An exposed aspartate on a β-strand gives this target site much of its character: it is a fixed negative charge beside greasy neighbors. The target is a PilZ domain-containing protein from Gammaproteobacteria, and the binder is a 91-residue minibinder. Every structure and every binding result here is a computer prediction; nothing has been measured.

Target sequence: MTHNCSKEHDRELERHIINGDVDVYDSLRDMYVGRLVNIHTQGLMVMGDLSLEEDRLYTLDLHLPEPVNDQMVIHLGVDCLWTREADLAGKYWIGFSIIDASSQALQSIQALVERLGESY

Starting binder: MKGISLEAQVAIKAEMGAAAERFMNGESKRNQVRRDYVRIARKYGMLAENLKEVLAEFRREHSGPAAERMAPVMEELIKMMAVPDPVYAAQ

Modelled complex:
């Protein structure tokens, strides 16, 4: 059964599927969360080995495989919207809403999205 | 508040107070009050320590179940805002 994303928040925003090595860390707790699956300026999805608590704030550092706007890291304040167990054993899909991002972080997200879209 | 004008402090109290009341009254959801607080904090250049002062005052002025729902929101935001952005904290 195909899962429907939020009807109201995602309708006007395009999310790009990321095939790559953008590693995501919880910088407050210094923990690896997982690999980035998709991102846009209002949200992101990660797949990892941890189930996070829904409706909770996290501070994420996205570690880029190469510089984007001369930055190797994107720092975001996020809300965990949902966590879903994946078919892979011990893996979880995690959806986040971005609630705090600097202008530079937002520009880096836009540049990242464009570069990943160009790969296809 | 350190580094914040008295005029801005009055505005912060009014704006954050209104956002907290909407949440405590059930008129807004948790993520809405989070976004409101972030927007206000960034608008006035607040640091995590400034929000700690707001929380301390909130706890002195409010009690009961609604306040017990709001205080954790502020605590989470304080923790989030206290984590340095590696781009700007590279000293």
């Amino acid at each position: 059964m195909t899962h429907n994303c939020s009807k109201e928040h995602d309708r006007e925003l395009e999310r790009h599927i990321i095939n790559g090595d953008v590693d995501v860390y919880d910088s407050l707790r210094d923990m690896y969360v997982g690999r980035l699956v998709n991102i846009h300026t209002q949200g992101l999805m990660v797949m990892g080995d941890l189930s996070l608590e829904e409706d909770r704030l996290y501070t994420l550092d996205l570690h880029l495989p190469e510089p984007v706007n001369d930055q190797m890291v994107i720092h975001l304040g996020v809300d965990c919207l949902w966590t879903r167990e994946a078919d892979l054993a011990g893996k979880y899909w995690i959806g986040f809403s971005i609630i705090d991002a600097s202008s530079q972080a937002l520009q880096s997200i836009q540049a990242l999205v464009e570069r990943l879209g160009e790969s296809y | 508040m350190k580094g914040i004008s008295l005029e801005a402090q009055v505005a912060i109290k009014a704006e954050m107070g209104a956002a907290a009341e909407r949440f405590m009254n059930g008129e807004s959801k948790r993520n809405q009050v989070r976004r409101d607080y972030v927007r206000i904090a960034r608008k006035y250049g607040m640091l995590a320590e400034n929000l700690k002062e707001v929380l301390a005052e909130f706890r002195r002025e409010h009690s009961g179940p609604a306040a017990e729902r709001m205080a954790p929101v502020m605590e989470e935001l304080i923790k989030m805002m206290a984590v340095p952005d590696p781009v700007y904290a590279a000293q």

That aspartate is D55 of the target. Nearby lie two more, D79 and D100, with L57, L81 and I99 among them and H75 toward one edge. The binder meets this surface with two helices: helix 2, which carries R30, N31, R34, R35, V38 and R42, and helix 4, which runs from E76 to Y88. Each trial below applies its substitutions to the running best, which at first is the starting binder.

## Trial 1: R34M, R42M and Y88F

On helix 2, binder R34 forms salt bridges with target D55 and D79 and packs on L57, while R42 pairs with D100. On helix 4, Y88 hydrogen-bonds to Q104. Binding with R34M, R42M and Y88F is predicted to worsen greatly, and the running best stays. The model finds no reliable pose, so new contacts can't be read. Losing two positive charges opposite aspartates probably contributes, though the three substitutions can't be separated.

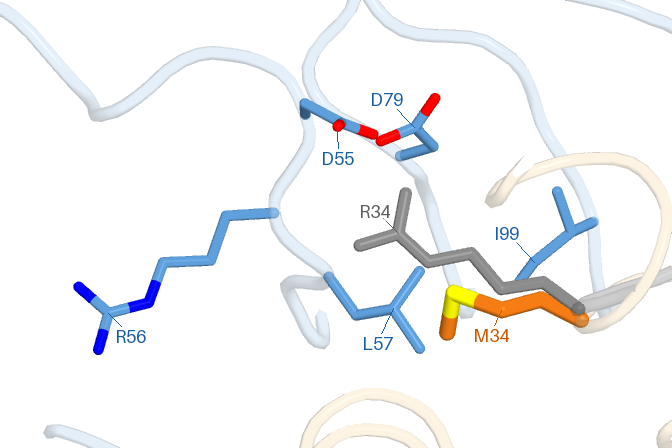
Close-up of R34M laid onto the earlier pose, old side chain gray, new one orange, and target residues D55, R56, L57, D79 and I99 blue. Each close-up shows one of several predicted models, with close polar atoms joined by dashes; the text goes by what most predictions agree on, which may be fewer bonds.

## Trial 2: N31R, R35K and P86T

Binder N31 hydrogen-bonds to target D79. R35 hydrogen-bonds to S97 and the backbone of I98 and packs on I99, and P86 packs on D61, V73 and H75. In the mutant with N31R, R35K and P86T, target binding is predicted to be preserved, with no real gain, so the running best stays. R31 forms a salt bridge with D55 and reaches C80 and L81; K35 keeps only I99, and T86 has no steady contact. New contacts at 31 may offset losses elsewhere.

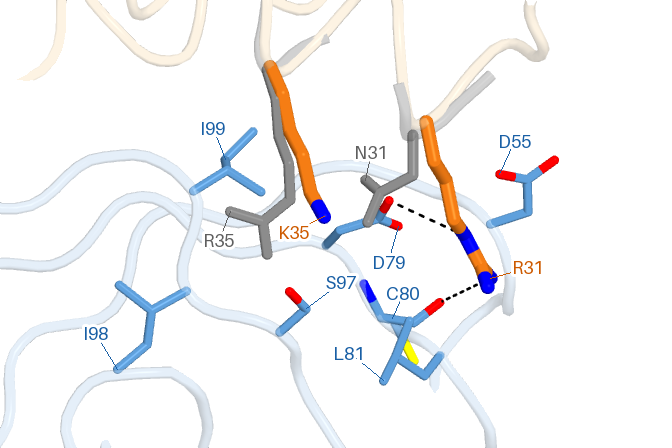
Close-up of N31R and R35K near target residues D55, D79, C80, L81, S97, I98 and I99.

## Trial 3: R30L and R34L

Binder R30 forms a salt bridge with target D55, and R34 bridges both D55 and D79. The R30L, R34L variant is a drop: it is predicted to bind the target far worse, and the running best stays. No dependable pose emerges. Leucine is uncharged and can't answer the aspartates, which likely matters here, but the pair doesn't show which loss costs more.

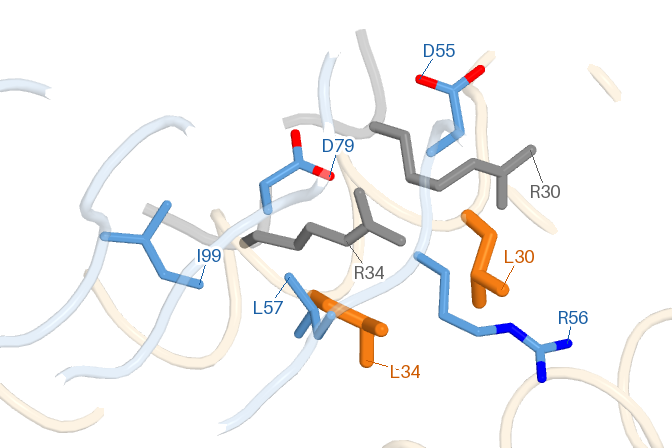
Close-up of R34L and R30L near target residues D55, R56, L57, D79 and I99.

## Trial 4: R35Y and R42E

Binder R35 touches target S97, I98 and I99, and R42 forms a salt bridge with D100. Following R35Y and R42E, the target is predicted to be bound much worse than by the running best, which stays. The new placement is too uncertain to interpret. One likely factor is that E42 would set a negative charge where a positive one had faced D100; the share due to Y35 is unknown.

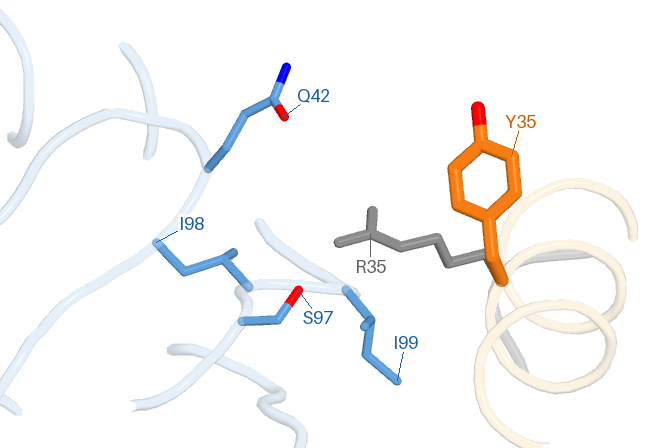
Close-up of R35Y laid onto the earlier pose, with target residues Q42, S97, I98 and I99.

## Trial 5: R30Q and V83Y

Binder R30 pairs with target D55, and V83, on helix 4, packs on S27, L28, T59 and H75. With R30Q and V83Y on the binder, predicted affinity is decreased relative to the running best, which stays. Q30 still hydrogen-bonds to D55 but has no charge to pair with it, and Y83 packs only on L28. Either change could explain the loss.

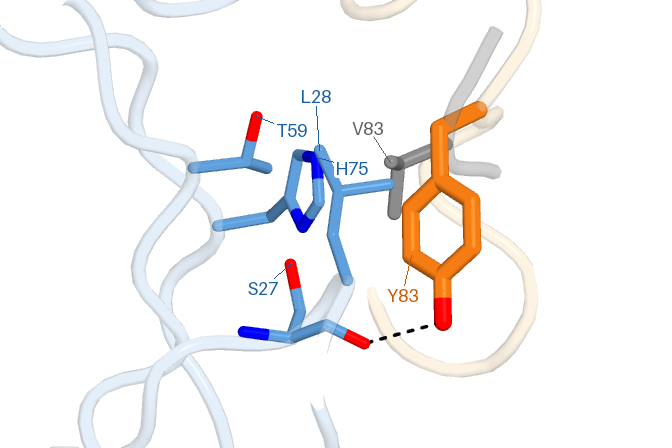
Close-up of V83Y near target residues S27, L28, T59 and H75.

## Trial 6: V87T

Near the end of helix 4, binder V87 packs on target Q71. Basically, V87T pushes predicted binding upward, and it is carried forward into a new running best. T87 hydrogen-bonds to S102 and packs on Q104, while neighboring Y88 gains contacts with D100 and S102. Threonine's hydroxyl suits this polar edge, which may account for the gain.

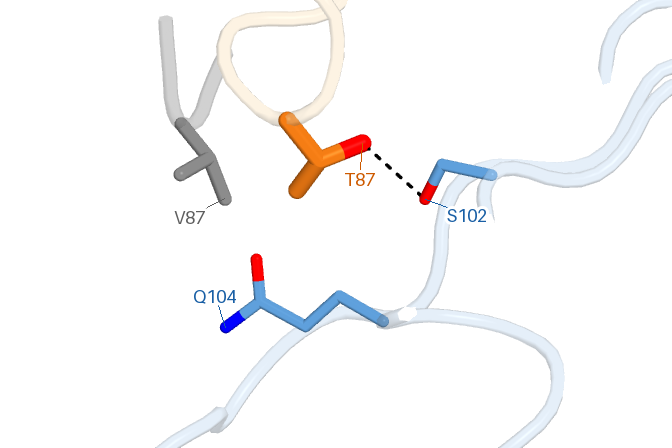
Close-up of V87T, the old binder laid onto the new pose, with target residues S102 and Q104.

## Trial 7: R34Q, R42F and V83H

Binder R34 still bridges target D55 and D79, R42 still pairs with D100, and V83 packs on L28 and T59. Binding with R34Q, R42F and V83H is predicted to worsen greatly, so the running best stays. Again there is no pose to trust. Two positive charges facing aspartates are gone, a plausible cause, although H83 may contribute too.

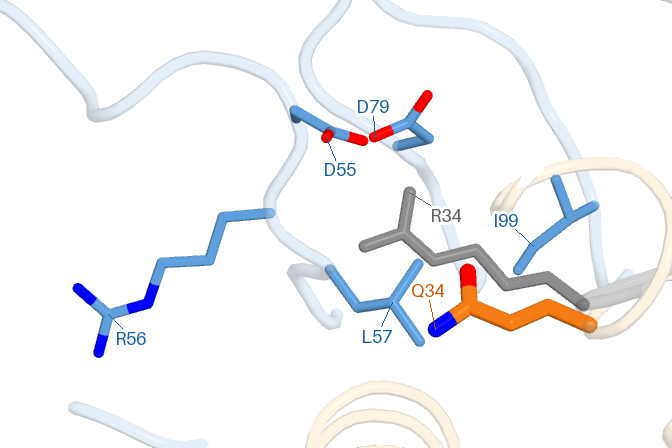
Close-up of R34Q laid onto the earlier pose, with target residues D55, R56, L57, D79 and I99.

## Trial 8: L77G

Binder L77, on helix 4, packs on target L57. In the L77G mutant, target binding is predicted to be greatly diminished, and the running best stays. No new contacts can be read with confidence. Glycine has no side chain to cover L57, and it also tends to loosen helices; either effect could be responsible.

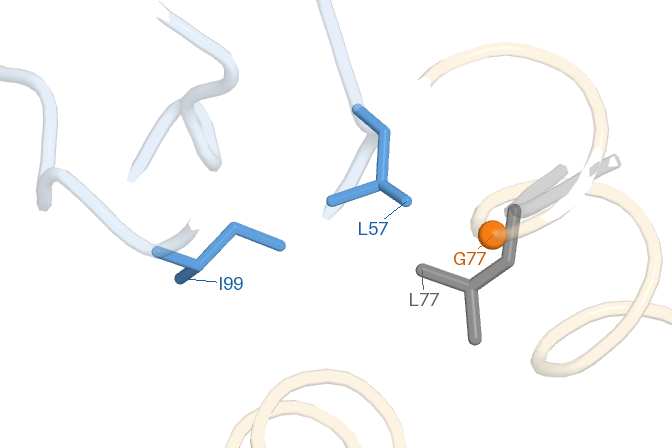
Close-up of L77G laid onto the earlier pose, with target residues L57 and I99.

## Trial 9: N31R and R34K

Binder N31 hydrogen-bonds to target D79, and R34 bridges D55 and D79 while packing on L57 and I99. The N31R, R34K variant is a keeper: it is predicted to bind the target better and becomes the running best. R31 pairs with D79 and packs on D55 and L81, while K34 keeps both salt bridges. The added positive charge among aspartates probably helps, but the pair must share the credit.

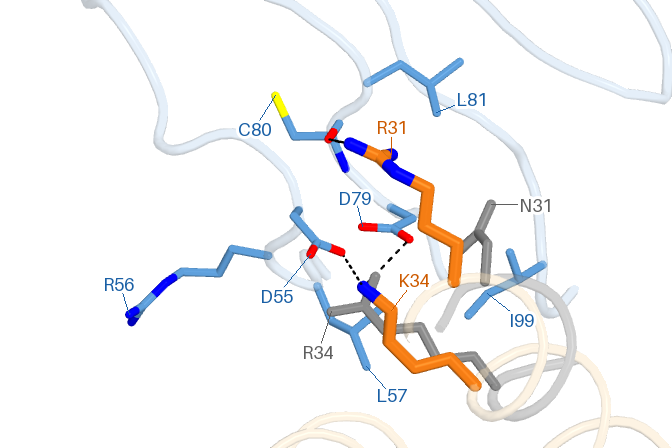
Close-up of R34K and N31R near target residues D55, R56, L57, D79, C80, L81 and I99.

## Trial 10: M46A, P84M and T87V

Binder M46, in a loop, and P84, on helix 4, have no steady target contact; T87 hydrogen-bonds to S102 and packs on Q104. Following M46A, P84M and T87V, the target is predicted to be bound better than by the running best, so all three are carried forward. M84 packs on H75, L76, G77 and D100, V87 packs on H75, and A46 still touches nothing. New nonpolar contact is a likely source of the gain, though no single substitution is isolated.

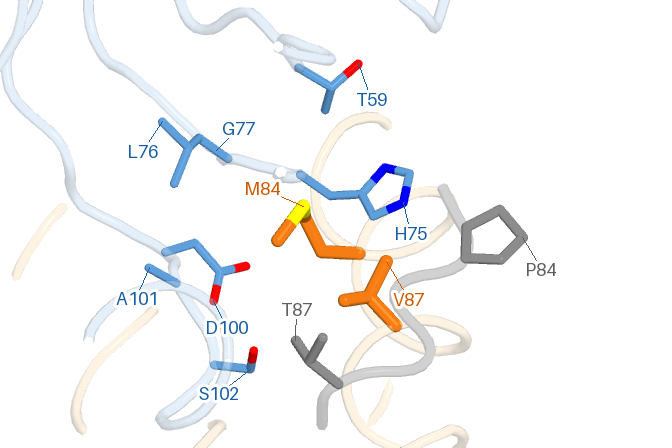
Close-up of P84M and T87V, the old binder laid onto the new pose, with target residues T59, H75, L76, G77, D100, A101 and S102.

## Trial 11: R31S and A56E

Binder R31 now packs on target D55 and L81 and hydrogen-bonds to the backbone of C80 and L81; A56, on helix 3, is away from the interface. With R31S and A56E on the binder, predicted affinity is matched to the running best, which stays. S31 only grazes D79, and E56 makes no steady contact. The contacts don't explain why so little is lost.

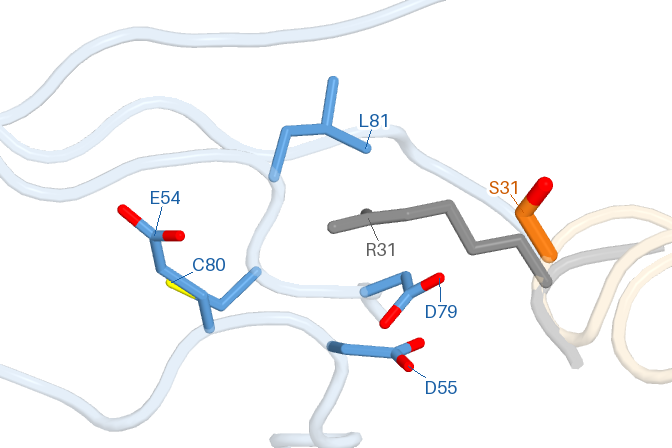
Close-up of R31S near target residues E54, D55, D79, C80 and L81.

## Trial 12: Y88L

Binder Y88 hydrogen-bonds to target D100 and the backbone of A101, and packs on D100, A101 and S102. Basically, Y88L pushes predicted binding nowhere, and the running best stays. L88 packs only on S102, while binder Q91 picks up a hydrogen bond to S102. That new bond may partly compensate for the lost ones.

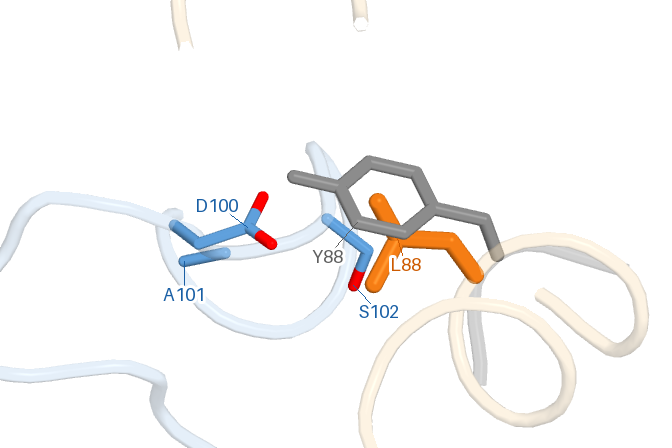
Close-up of Y88L near target residues D100, A101 and S102.

## Trial 13: K34L, M84E and Y88A

Binder K34 bridges target D55 and D79, M84 packs on H75, L76, G77 and D100, and Y88 contacts D100, A101 and S102. Binding with K34L, M84E and Y88A is predicted to worsen greatly, and the running best stays. L34 keeps only nonpolar contacts, E84 sits near like-charged D100, and A88 touches nothing steadily. Poorer charge matching is a likely factor, with the blame shared.

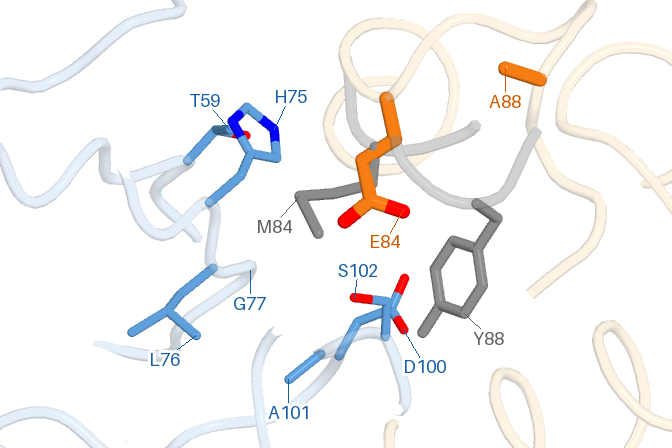
Close-up of M84E and Y88A near target residues T59, H75, L76, G77, D100, A101 and S102.

## Trial 14: L77V and Y88F

Binder L77 packs on target L57, and Y88 combines hydrogen bonds with packing at D100 and A101. In the L77V, Y88F mutant, target binding is predicted to be preserved, and the running best stays. V77 just reaches L57, while F88 still packs on D100, A101 and S102. The retained aromatic ring may soften the loss of the hydroxyl.

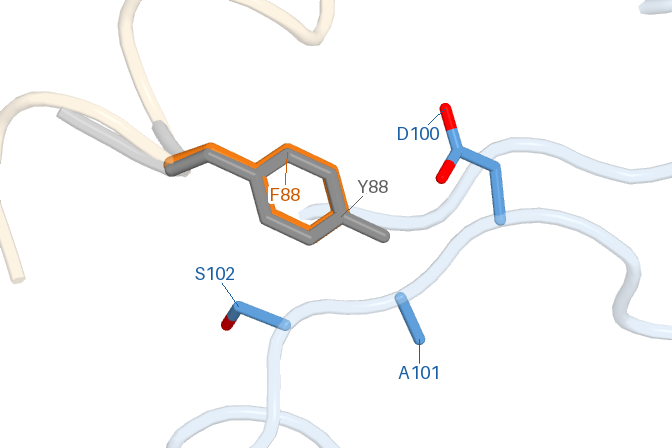
Close-up of Y88F near target residues D100, A101 and S102.

## Trial 15: V87L

Binder V87 packs on target H75. The V87L variant brings no gain and no loss in predicted binding, so the running best stays. L87 packs on H75 as well; one nonpolar side chain apparently substitutes for another.

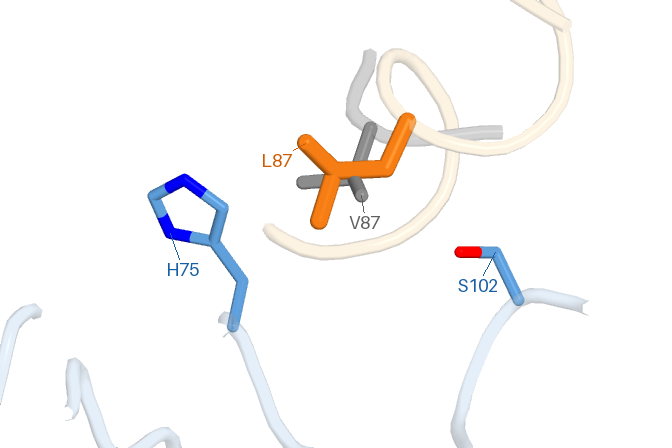
Close-up of V87L near target residues H75 and S102.

## Trial 16: K34R, M80L and M81L

Binder K34 bridges target D55 and D79. M80 packs on L57, T59, G77, I99 and D100, and M81 lightly touches D100. Following K34R, M80L and M81L, the target is predicted to be bound far worse than by the running best, which stays. The pose is unreliable, and because these substitutions conserve charge or nonpolar character, simple chemistry doesn't explain the size of the drop.

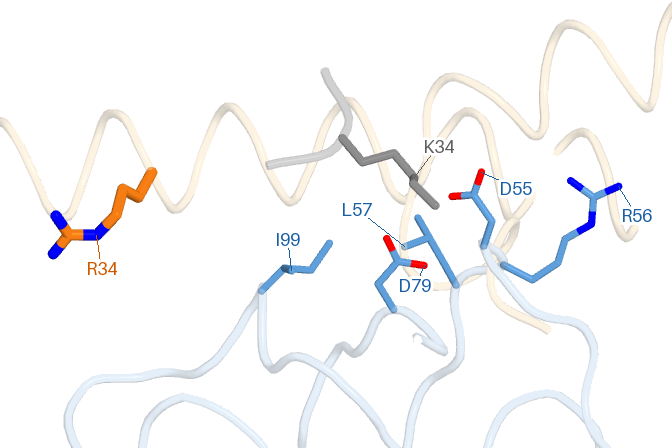
Close-up of K34R laid onto the earlier pose, with target residues D55, R56, L57, D79 and I99.

## Trial 17: V83M

Binder V83 packs on target L28 and T59. With V83M on the binder, predicted affinity is matched to the running best, which stays. M83 adds contact with S27, but M80 loses its packing on T59, so the exchange may roughly cancel.

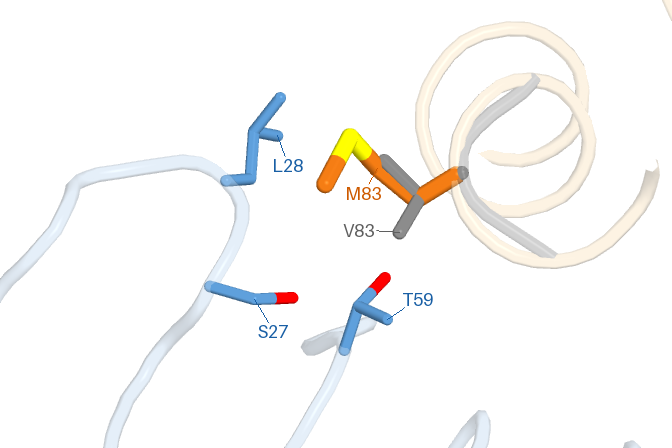
Close-up of V83M near target residues S27, L28 and T59.

## Trial 18: M80Q and V87G

Binder M80 packs across target L57, T59, G77, I99 and D100, and V87 packs on H75. Basically, M80Q and V87G push predicted binding sharply downward, and the running best stays. Q80 hydrogen-bonds to the backbone of Y58 and V78 but loses T59 and D100; G87 touches nothing steadily, and Y88 loses D100. Reduced nonpolar contact is a likely cause, shared between the two.

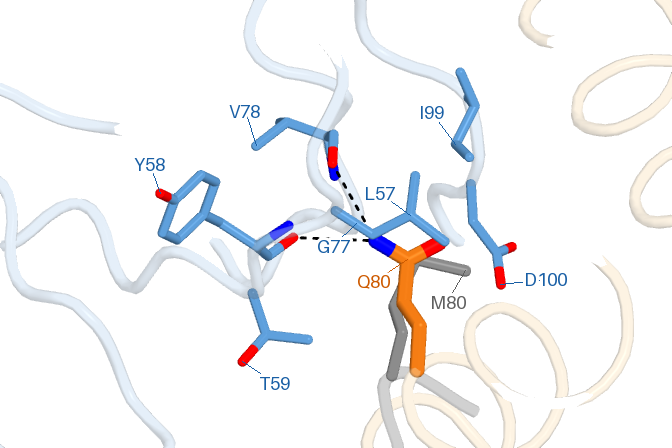
Close-up of M80Q near target residues L57, Y58, T59, G77, V78, I99 and D100.

## The resulting design

The overall best is the binder from trial 10, predicted to bind far better than the start. It differs at N31R, R34K, M46A and P84M; position 87 is valine again.

Final binder: MKGISLEAQVAIKAEMGAAAERFMNGESKRRQVKRDYVRIARKYGALAENLKEVLAEFRREHSGPAAERMAPVMEELIKMMAVMDPVYAAQ

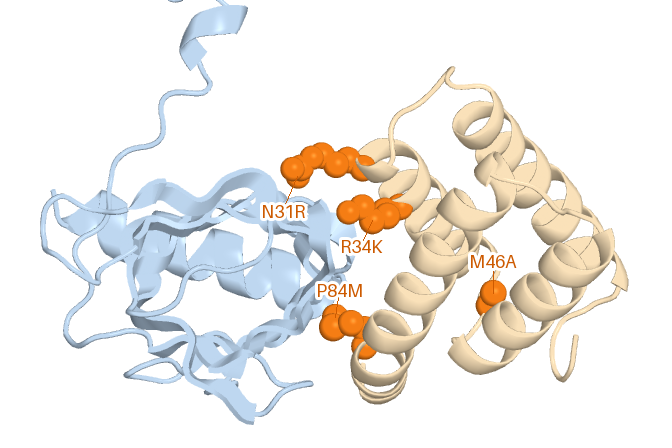
The whole final complex, target pale blue and binder pale orange, with side chains that differ from the start shown as orange spheres.

## What this target favors

The predictions favor positive side chains on helix 2 facing the target's aspartates: R30 at D55, K34 between D55 and D79, and R42 at D100. Every uncharged or negative replacement tried at these positions accompanies a loss, though always alongside other substitutions. Lysine at 34 arrives with N31R in a better design, but its own contribution is unproven. Position 31 looks more forgiving, since serine there holds.

Helix 4 is favored as a nonpolar face. L77 should keep a side chain against L57: glycine alone is very costly, while valine holds alongside Y88F. M80 spans the center, and both designs that replace it do far worse, always in company. M84 adds packing near H75 and D100. Position 83 accepts valine or methionine, and 87 accepts valine or leucine, with threonine helpful in an earlier design. At 88, leucine holds by itself, so the tyrosine's hydrogen bonds seem dispensable.

What to avoid, on these predictions, is stripping positive charge from helix 2, placing acids near D100, or opening gaps in helix 4's nonpolar face.